Designing a small helical binder against MraZ

The starting design is a 90-residue minibinder that lays two helices and the loop between them against MraZ, a bacterial transcriptional regulator, here from Desulfuromonadales. All structures and outcomes described are computed, not measured, and may not reflect real binding.

Target sequence: MSFAGENHNSIDPKGRLSIPARFREVLMECHGDELLVLAKNTEGGLTAYPPSIWKGIVAKVKSMPNGAAKTATLRLVTSPAQECGFDKQGRVLVPSALRDYAGLGKNDNPTVVVVGMEEKIEIYNEELYAQVTGNSGDVLRGNPDLIAELGL

Starting binder sequence: SAEEALRDDFDKEMKKAKRQAARLLADDDKDGKEVRAHKQMDYVDDIIDETVDDHIEEYGNPEVFEALLEEQKEEIAEAREELLEKIKAQ

Structure prediction before any mutation:
């Protein structure tokens, strides 16, 4: 099993984000985990990882040679990351710094797109999700041989 | 009772926090464990605050729930110090 599906959930004014029940089931059944690691992603949103997956990411970052790429990864991604457990309603409290980075709940729009991406979950506000989707469409249109090969 | 329900919720959150602390202690990557411990315990503080706020909204008796919050904050502080002592012992 993997994280799959697109869900338009909500974040409340206190920063509690509903996580789809199906994703919580995958987390427990496939990873044996009861929490998610929330990290900034390079699209300007958040990515949520099972702790078992996150551990591998941290090990790879630790093994990077010292330099600008390692520093950028530590500063943006690994250092600000937060382990978040679920409440009784299956919600995680998104720390304010991560909410601000991802623009969650901005302009009084509580809608948050929570999308499964195999071994991870991506989290975006609606406006950013439209941009991310549009960019993905551009990538595919620029690779017609791949589209034909996949039968799309 | 509402008071018992809140204490049960606190116990559940502290059990999760203890599991997270055990994972941190067992982590082979020793870099920054004290910083990570503080971040984990700060998140627990936030969750406990929100849990109390939810109970106040539901039952409308803030003085009882605020007293329970104060007790729980002391337990969180003790758990934080214990975790930090264990990290320093590594």
């Amino acid at each position: 099993m993997s994280f799959a599906g697109e869900n338009h959930n909500s974040i409340d004014p206190k920063g509690r984000l509903s996580i789809p029940a199906r994703f919580r089931e995958v987390l427990m059944e496939c990873h044996g985990d009861e929490l998610l690691v929330l990290a900034k992603n390079t699209e300007g949103g958040l990515t949520a990882y099972p702790p078992s997956i996150w551990k591998g990411i941290v090990a790879k970052v630790k093994s990077m040679p010292n330099g600008a790429a390692k520093t950028a990864t530590l500063r943006l991604v690994t250092s600000p990351a937060q382990e978040c457990g679920f409440d009784k309603q299956g919600r995680v409290l998104v720390p304010s710094a991560l909410r601000d980075y991802a623009g969650l709940g901005k302009n009084d729009n509580p809608t948050v797109v929570v999308v499964g991406m195999e071994e991870k979950i991506e989290i975006y506000n609606e406006e950013l999700y439209a941009q991310v989707t549009g960019n993905s469409g551009d990538v595919l249109r620029g690779n017609p041989d791949l589209i034909a090969e996949l039968g799309l | 009772s509402a008071e018992e329900a809140l204490r049960d919720d606190f116990d559940k959150e502290m059990k999760k926090a203890k599991r997270q602390a055990a994972r941190l202690l067992a982590d082979d990557d020793k870099d920054g464990k004290e910083v990570r411990a503080h971040k984990q315990m700060d998140y627990v503080d936030d969750i406990i605050d929100e849990t109390v706020d939810d109970h106040i909204e539901e039952y409308g008796n803030p003085e009882v729930f605020e007293a329970l919050l104060e007790e729980q904050k002391e337990e969180i502080a003790e758990a934080r110090e214990e975790l930090l002592e264990k990290i320093k012992a590594q």

The binder's first helix runs past the target's E34, L35, F86 and K88, and its connecting loop reaches the target's K62. The second helix crosses the target's strands around Q82, C84 and L93, then brings acidic residues up to the target's K14, R16 and R91. Each variant is built on the best design so far, called the current lead, and compared with it.

We begin with Y43H. The binder's Y43, on the second helix, rests against the target's Q82, C84 and L93 and hydrogen bonds to the L93 backbone. If Y43H is engineered into this binder, the target is predicted to find it a looser partner. The variant has no reliable placement, so its contacts cannot be read. Histidine is shorter and more polar than tyrosine, and may be unable to cover this patch while reaching the backbone.

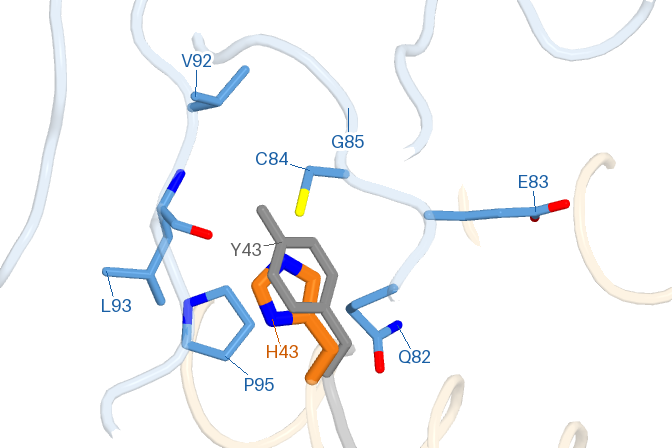
Y43H near the target's Q82, C84 and L93, with the old side chain in gray, the new one in orange and target residues in blue. These views use one predicted model apiece and draw its polar contacts as dashes; the description keeps to bonds found in a majority of the models.

Y43S/D53E changes the same tyrosine along with the binder's D53, which grazes the target's K14. My guess, from the prediction, is that the pair weakens binding. Again the binder finds no convincing position. Serine keeps a hydroxyl but loses the ring that holds it out toward the target, a plausible cause, though D53E may contribute.

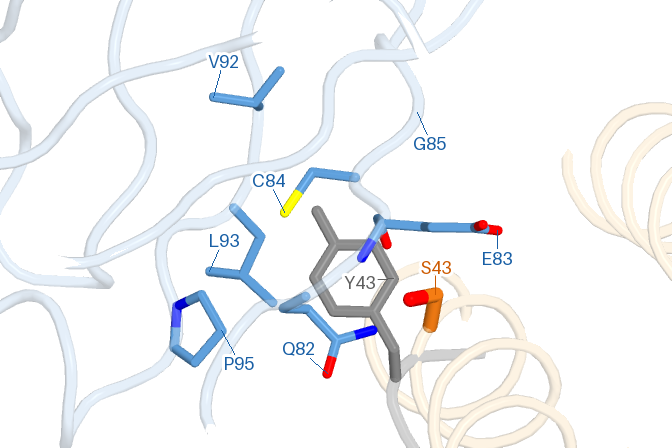
Y43S overlaid on the earlier pose, beside the target's Q82, C84 and L93.

In E13D/E57K, the binder's E13 on the first helix only brushes the target's F86, while its E57 on the second forms a salt bridge with the target's K14. Bearing these substitutions, the binder is expected to hold the target less strongly. Its placement becomes uncertain. A lysine facing a lysine would turn attraction into repulsion, but that effect cannot be separated from the shortening at position 13.

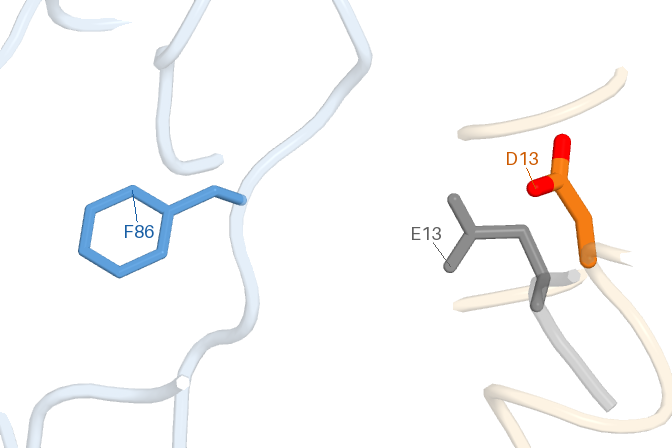
E13D overlaid on the earlier pose, beside the target's F86.

Next is R23E/K39R. The binder's R23 lightly contacts the target's G32, D33 and L35, and its K39 hydrogen bonds to the backbone of the target's S79 and A81. According to the prediction, this variant binds about as well as the current lead, and it is not kept. The binder shifts: R39 bonds to S79 alone, and the first helix gives up contacts with the target's E34, L35 and F86. New salt bridges join binder R19 to target E83 and binder E50 to target R16, but the binder's E23 and D54 land near like charges, the target's E83 and D87. Gains and losses seem to cancel.

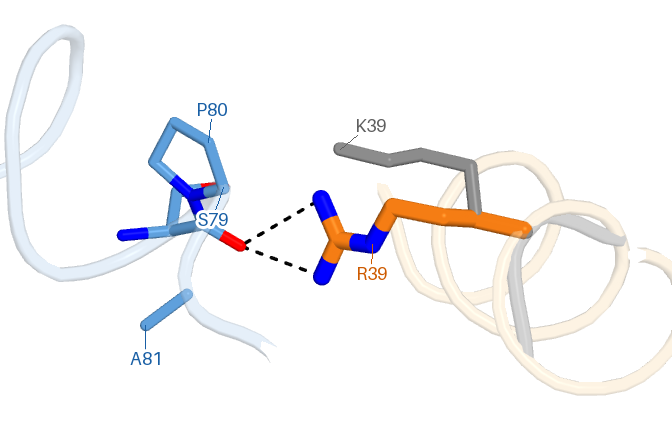
K39R near the target's S79, P80 and A81, with the old binder overlaid on the new pose.

Y43D puts an acid in place of the binder's ring on the target's Q82, C84 and L93. This substitution is expected to weaken the complex. No dependable pose emerges. Aspartate is probably too short for the site, and a charge is costly to bury against cysteine and leucine.

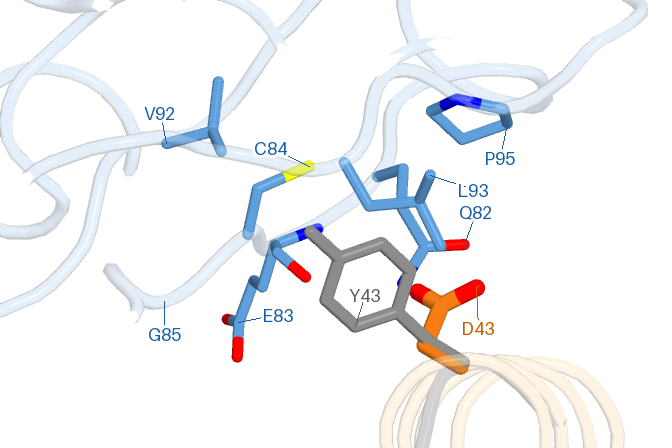
Y43D overlaid on the earlier pose, beside the target's Q82, C84 and L93.

D9E/Y43H again replaces that tyrosine with histidine, and also lengthens the binder's D9, which lies against the target's K88 and forms a salt bridge with it. Carrying both, the binder is impaired in predicted binding relative to the current lead. Its position is unresolved. Y43H does this alone, so we learn only that D9E does not rescue it.

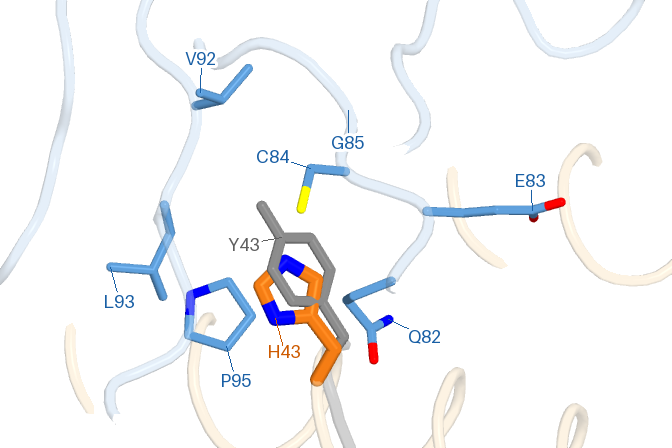
Y43H, from the D9E/Y43H variant, near the target's Q82, C84 and L93.

D27Q/Y43V alters the binder's loop residue D27, in glancing contact with the target's K55, together with the tyrosine on the target's strands. With these changes, the target is predicted to find the binder a looser partner. The model cannot place it with assurance. Valine is hydrophobic but short, with no side-chain hydrogen bond to offer, which may explain the result, although D27Q is not tested separately.

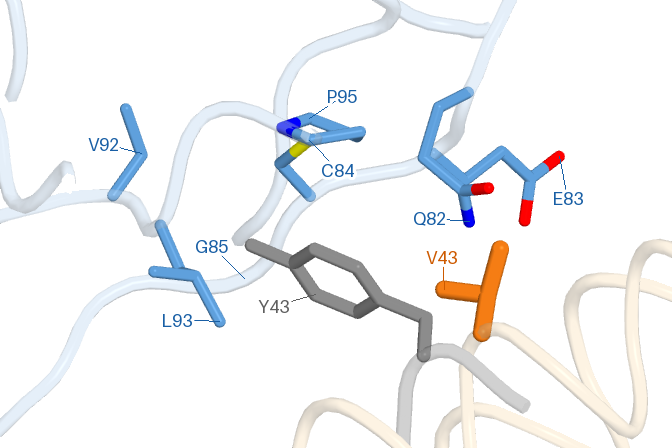
Y43V overlaid on the earlier pose, beside the target's Q82, C84 and L93.

K12F changes a lysine on the binder's first helix that makes no lasting contact with the target. My reading of the prediction is that K12F strengthens binding greatly, and it becomes the current lead. The new ring lies against the target's D87 and K88. Elsewhere, the binder's D27 and D28 gain salt bridges to the target's K55, while its E50 loses the one to the target's K14. Charged residues have nonpolar carbons too, and a flat ring can cover them. This added packing probably steadies the binder enough for its loop to engage.

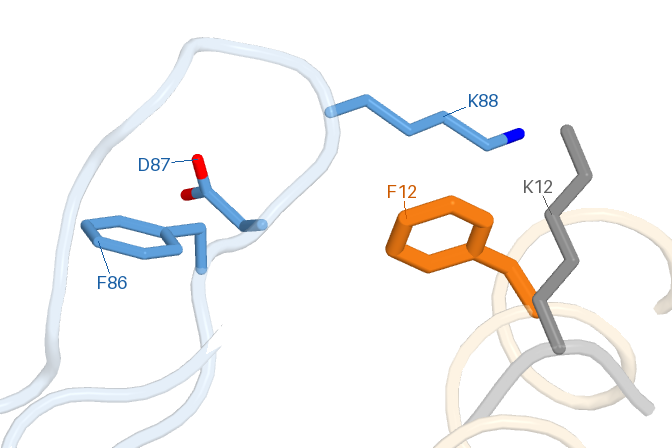
K12F near the target's F86, D87 and K88.

On this background comes Y43F/E57R. The binder's Y43 now contacts the target's P95 as well as Q82, C84 and L93, and its E57 still pairs with the target's K14. Bearing both substitutions, the binder is predicted to bind far less strongly. It has no trustworthy pose. Phenylalanine lacks the hydroxyl that presumably bonds to the L93 backbone, and arginine would repel K14. Either could be responsible, so this does not prove that the hydroxyl is essential.

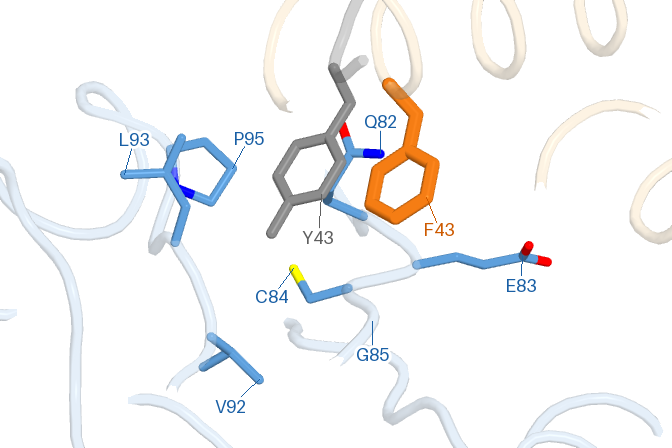
Y43F overlaid on the earlier pose, beside the target's Q82, C84, L93 and P95.

E57Y changes only the binder's glutamate that pairs with the target's K14. According to the prediction, this variant binds much worse than the current lead. Its placement is unreliable. Here position 57 is isolated, and since a neutral replacement fares poorly, as did the variants with positive ones, the acid itself seems to matter.

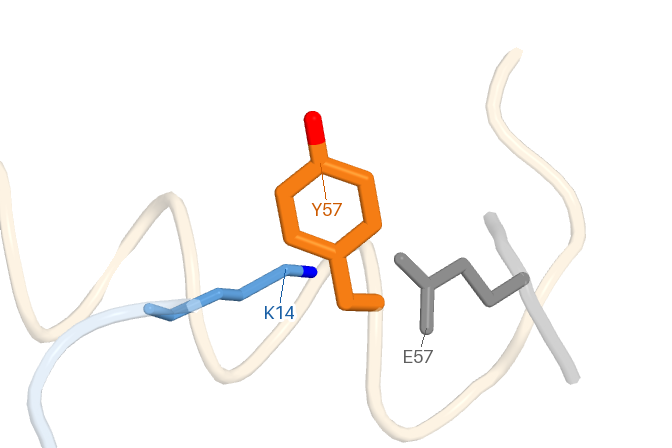
E57Y overlaid on the earlier pose, beside the target's K14.

Y43R swaps the binder's ring on the target's Q82, C84, L93 and P95 for a long, basic side chain. Note that this is expected to weaken the complex severely. No binding position stands out. Arginine has reach and can donate hydrogen bonds, but its flexibility and charge likely suit this largely nonpolar patch poorly.

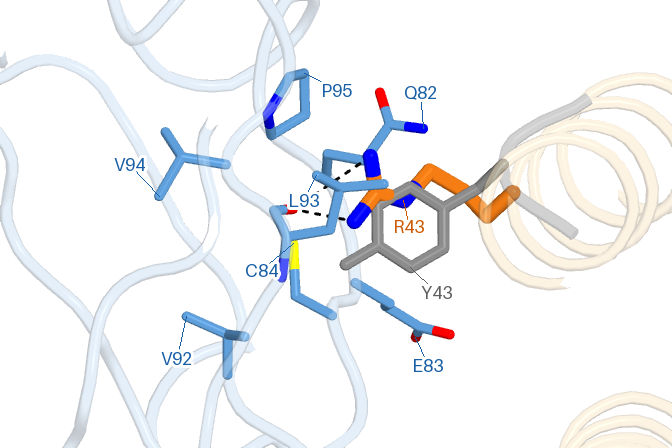
Y43R near the target's Q82, C84, L93 and P95.

F12D replaces the binder's ring on the target's D87 and K88 with an acid. Carrying F12D, the binder is greatly impaired in predicted binding. The aspartate does form a salt bridge with K88, but the loop's bridges to the target's K55 disappear, as does the hydrogen bond from binder Q40 to target E83. A charge pair evidently cannot replace the ring's packing, and the target's nearby D87 may oppose the acid.

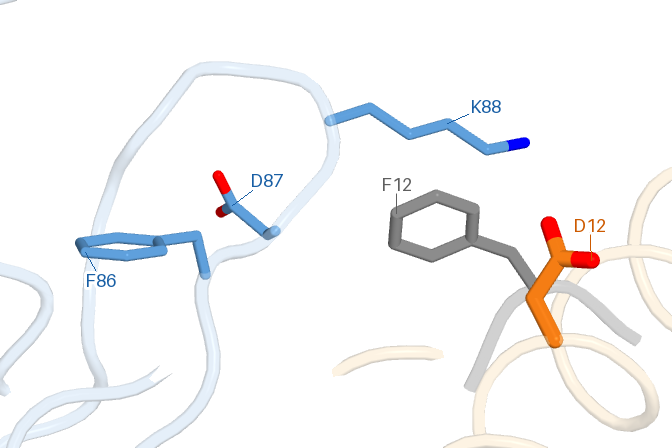
F12D near the target's F86, D87 and K88.

Y43I offers a branched hydrophobic residue where the binder's tyrosine meets the target's Q82, C84, L93 and P95. If it is engineered in, the target is expected to find a much looser partner. The pose is again uncertain. Hydrophobicity alone appears insufficient, and the results at this position fit a need for tyrosine's combination of length, flat surface and hydrogen bonding.

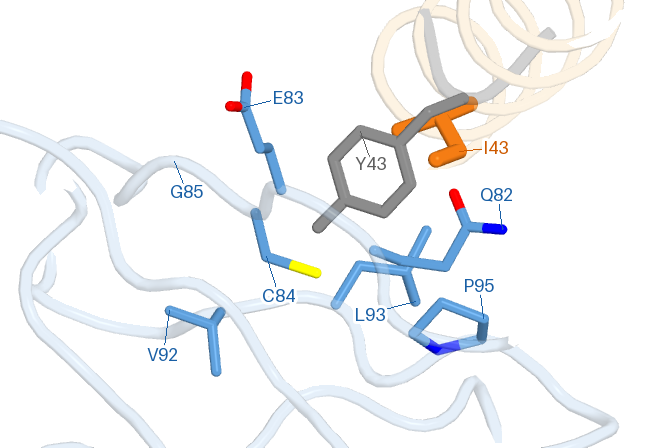
Y43I overlaid on the earlier pose, beside the target's Q82, C84, L93 and P95.

D54Y changes an aspartate on the binder's second helix that forms salt bridges with the target's K14 and R16 in the current lead. My guess from the model is that binding stays about the same, so the lead stands. The tyrosine lies against the target's D12, K14 and R16 and hydrogen bonds to that D12. The binder's T51 gains a hydrogen bond to R16 and its D53 settles against K14, while its R23 loses a bridge to the target's D33. Packing and hydrogen bonds apparently make up for the lost charge pairs.

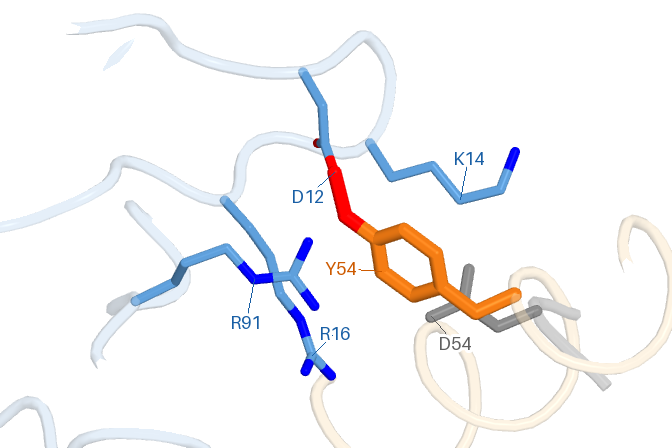
D54Y near the target's D12, K14, R16 and R91.

In R19K/E50A, the binder's R19 forms a salt bridge with the target's E34, and its E50 rests against the target's K14. Bearing the pair, the binder is predicted to bind more strongly, and this becomes the current lead. K19 keeps the bridge to E34, while A50 just grazes the target's K14 and R16. E50 had already lost its salt bridge, so a small, helix-favoring alanine may fit at little cost. The contacts do not clearly explain the gain, and neither substitution can be credited alone.

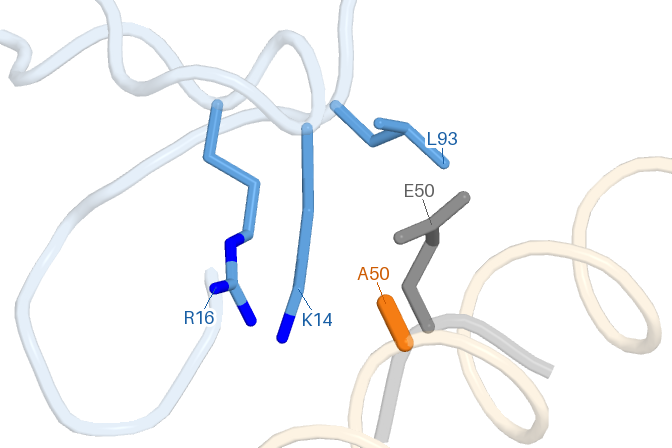
E50A near the target's K14, R16 and L93.

D45N/T51I changes two residues on the binder's second helix, neither in steady contact with the target. According to the prediction, this variant binds better than the current lead and replaces it. N45 still makes no stable contact, and I51 only brushes the target's R16. The benefit may be indirect, perhaps through the binder's own helices, but the interface does not account for it.

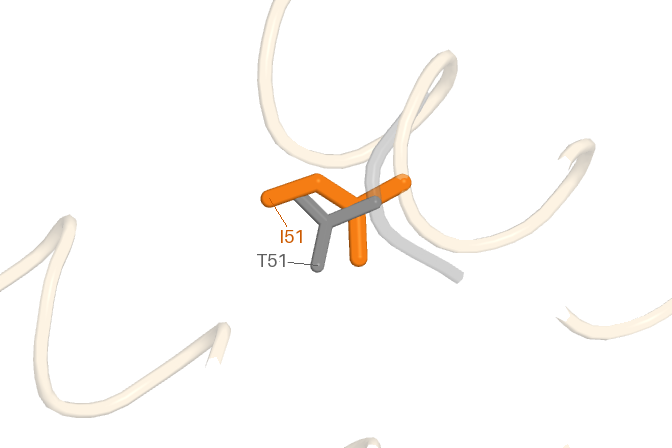
T51I, with no target residue close enough to be drawn.

F12L/D29N changes the binder's ring on the target's D87 and K88, and the loop aspartate that pairs with the target's K62. These substitutions are expected to weaken the complex, and they are not kept. L12 scarcely reaches K88, and N29 only skims the target's V58 and K62. Also lost are the bridges from binder K19 to target E34 and from binder D28 to target K55, along with binder D31's packing against K62. A smaller side chain and a missing charge could each loosen the fit.

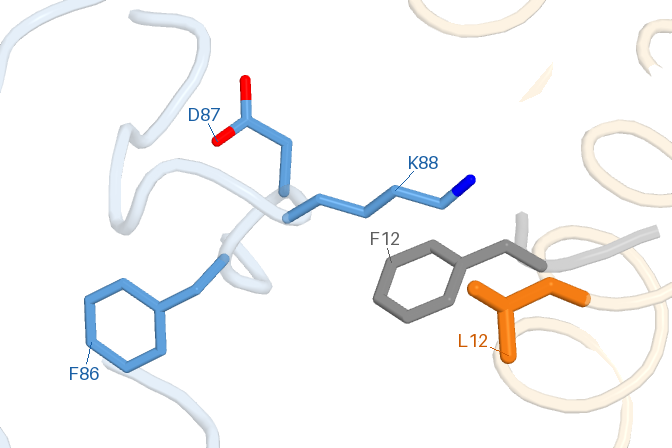
F12L near the target's F86, D87 and K88.

The best design overall is therefore K12F/R19K/D45N/E50A/T51I. It has a confidently modelled interface and is predicted to bind far better than the starting design.

Final binder sequence: SAEEALRDDFDFEMKKAKKQAARLLADDDKDGKEVRAHKQMDYVNDIIDAIVDDHIEEYGNPEVFEALLEEQKEEIAEAREELLEKIKAQ

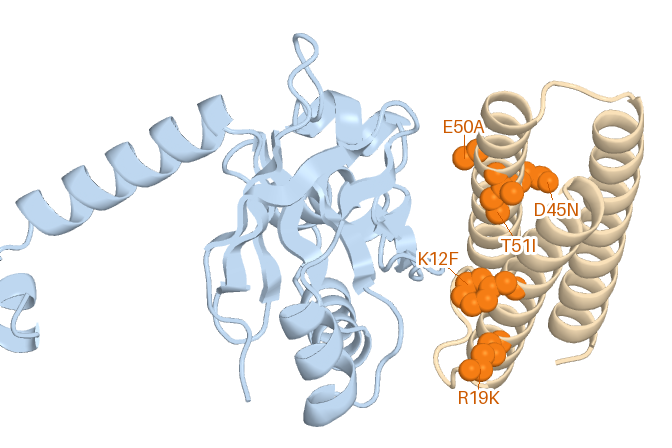
The final complex, with the target in pale blue, the binder in pale orange and side chains that differ from the start as orange spheres.

The predictions favor a binder with well-placed aromatic rings. Keep tyrosine at binder position 43, covering the target's Q82, C84, L93 and P95 and bonding to the L93 backbone, with the binder's I47 also against L93. Use phenylalanine at binder position 12 to cover the target's D87 and K88. Around these, the modelled interface has binder K16 and K39 bonding to the target's backbone, binder Q20 against target L35, and binder Q40 bonding to target E83.

They also favor complementary charges: acids at binder positions 27, 28, 29 and 31 for the target's K55 and K62, an acid at 9 for its K88, and a basic residue at 19 for its E34. Glutamate at binder position 57 is worth keeping, although its bridge to the target's K14 is not among the final design's contacts. Binder position 54 accepts aspartate or tyrosine, and K19 with A50, like N45 with I51, is supported only as a pair. Avoid replacing the binder's Y43, removing the acid at 57, or trading the ring at 12 for a charge, even one that makes a salt bridge.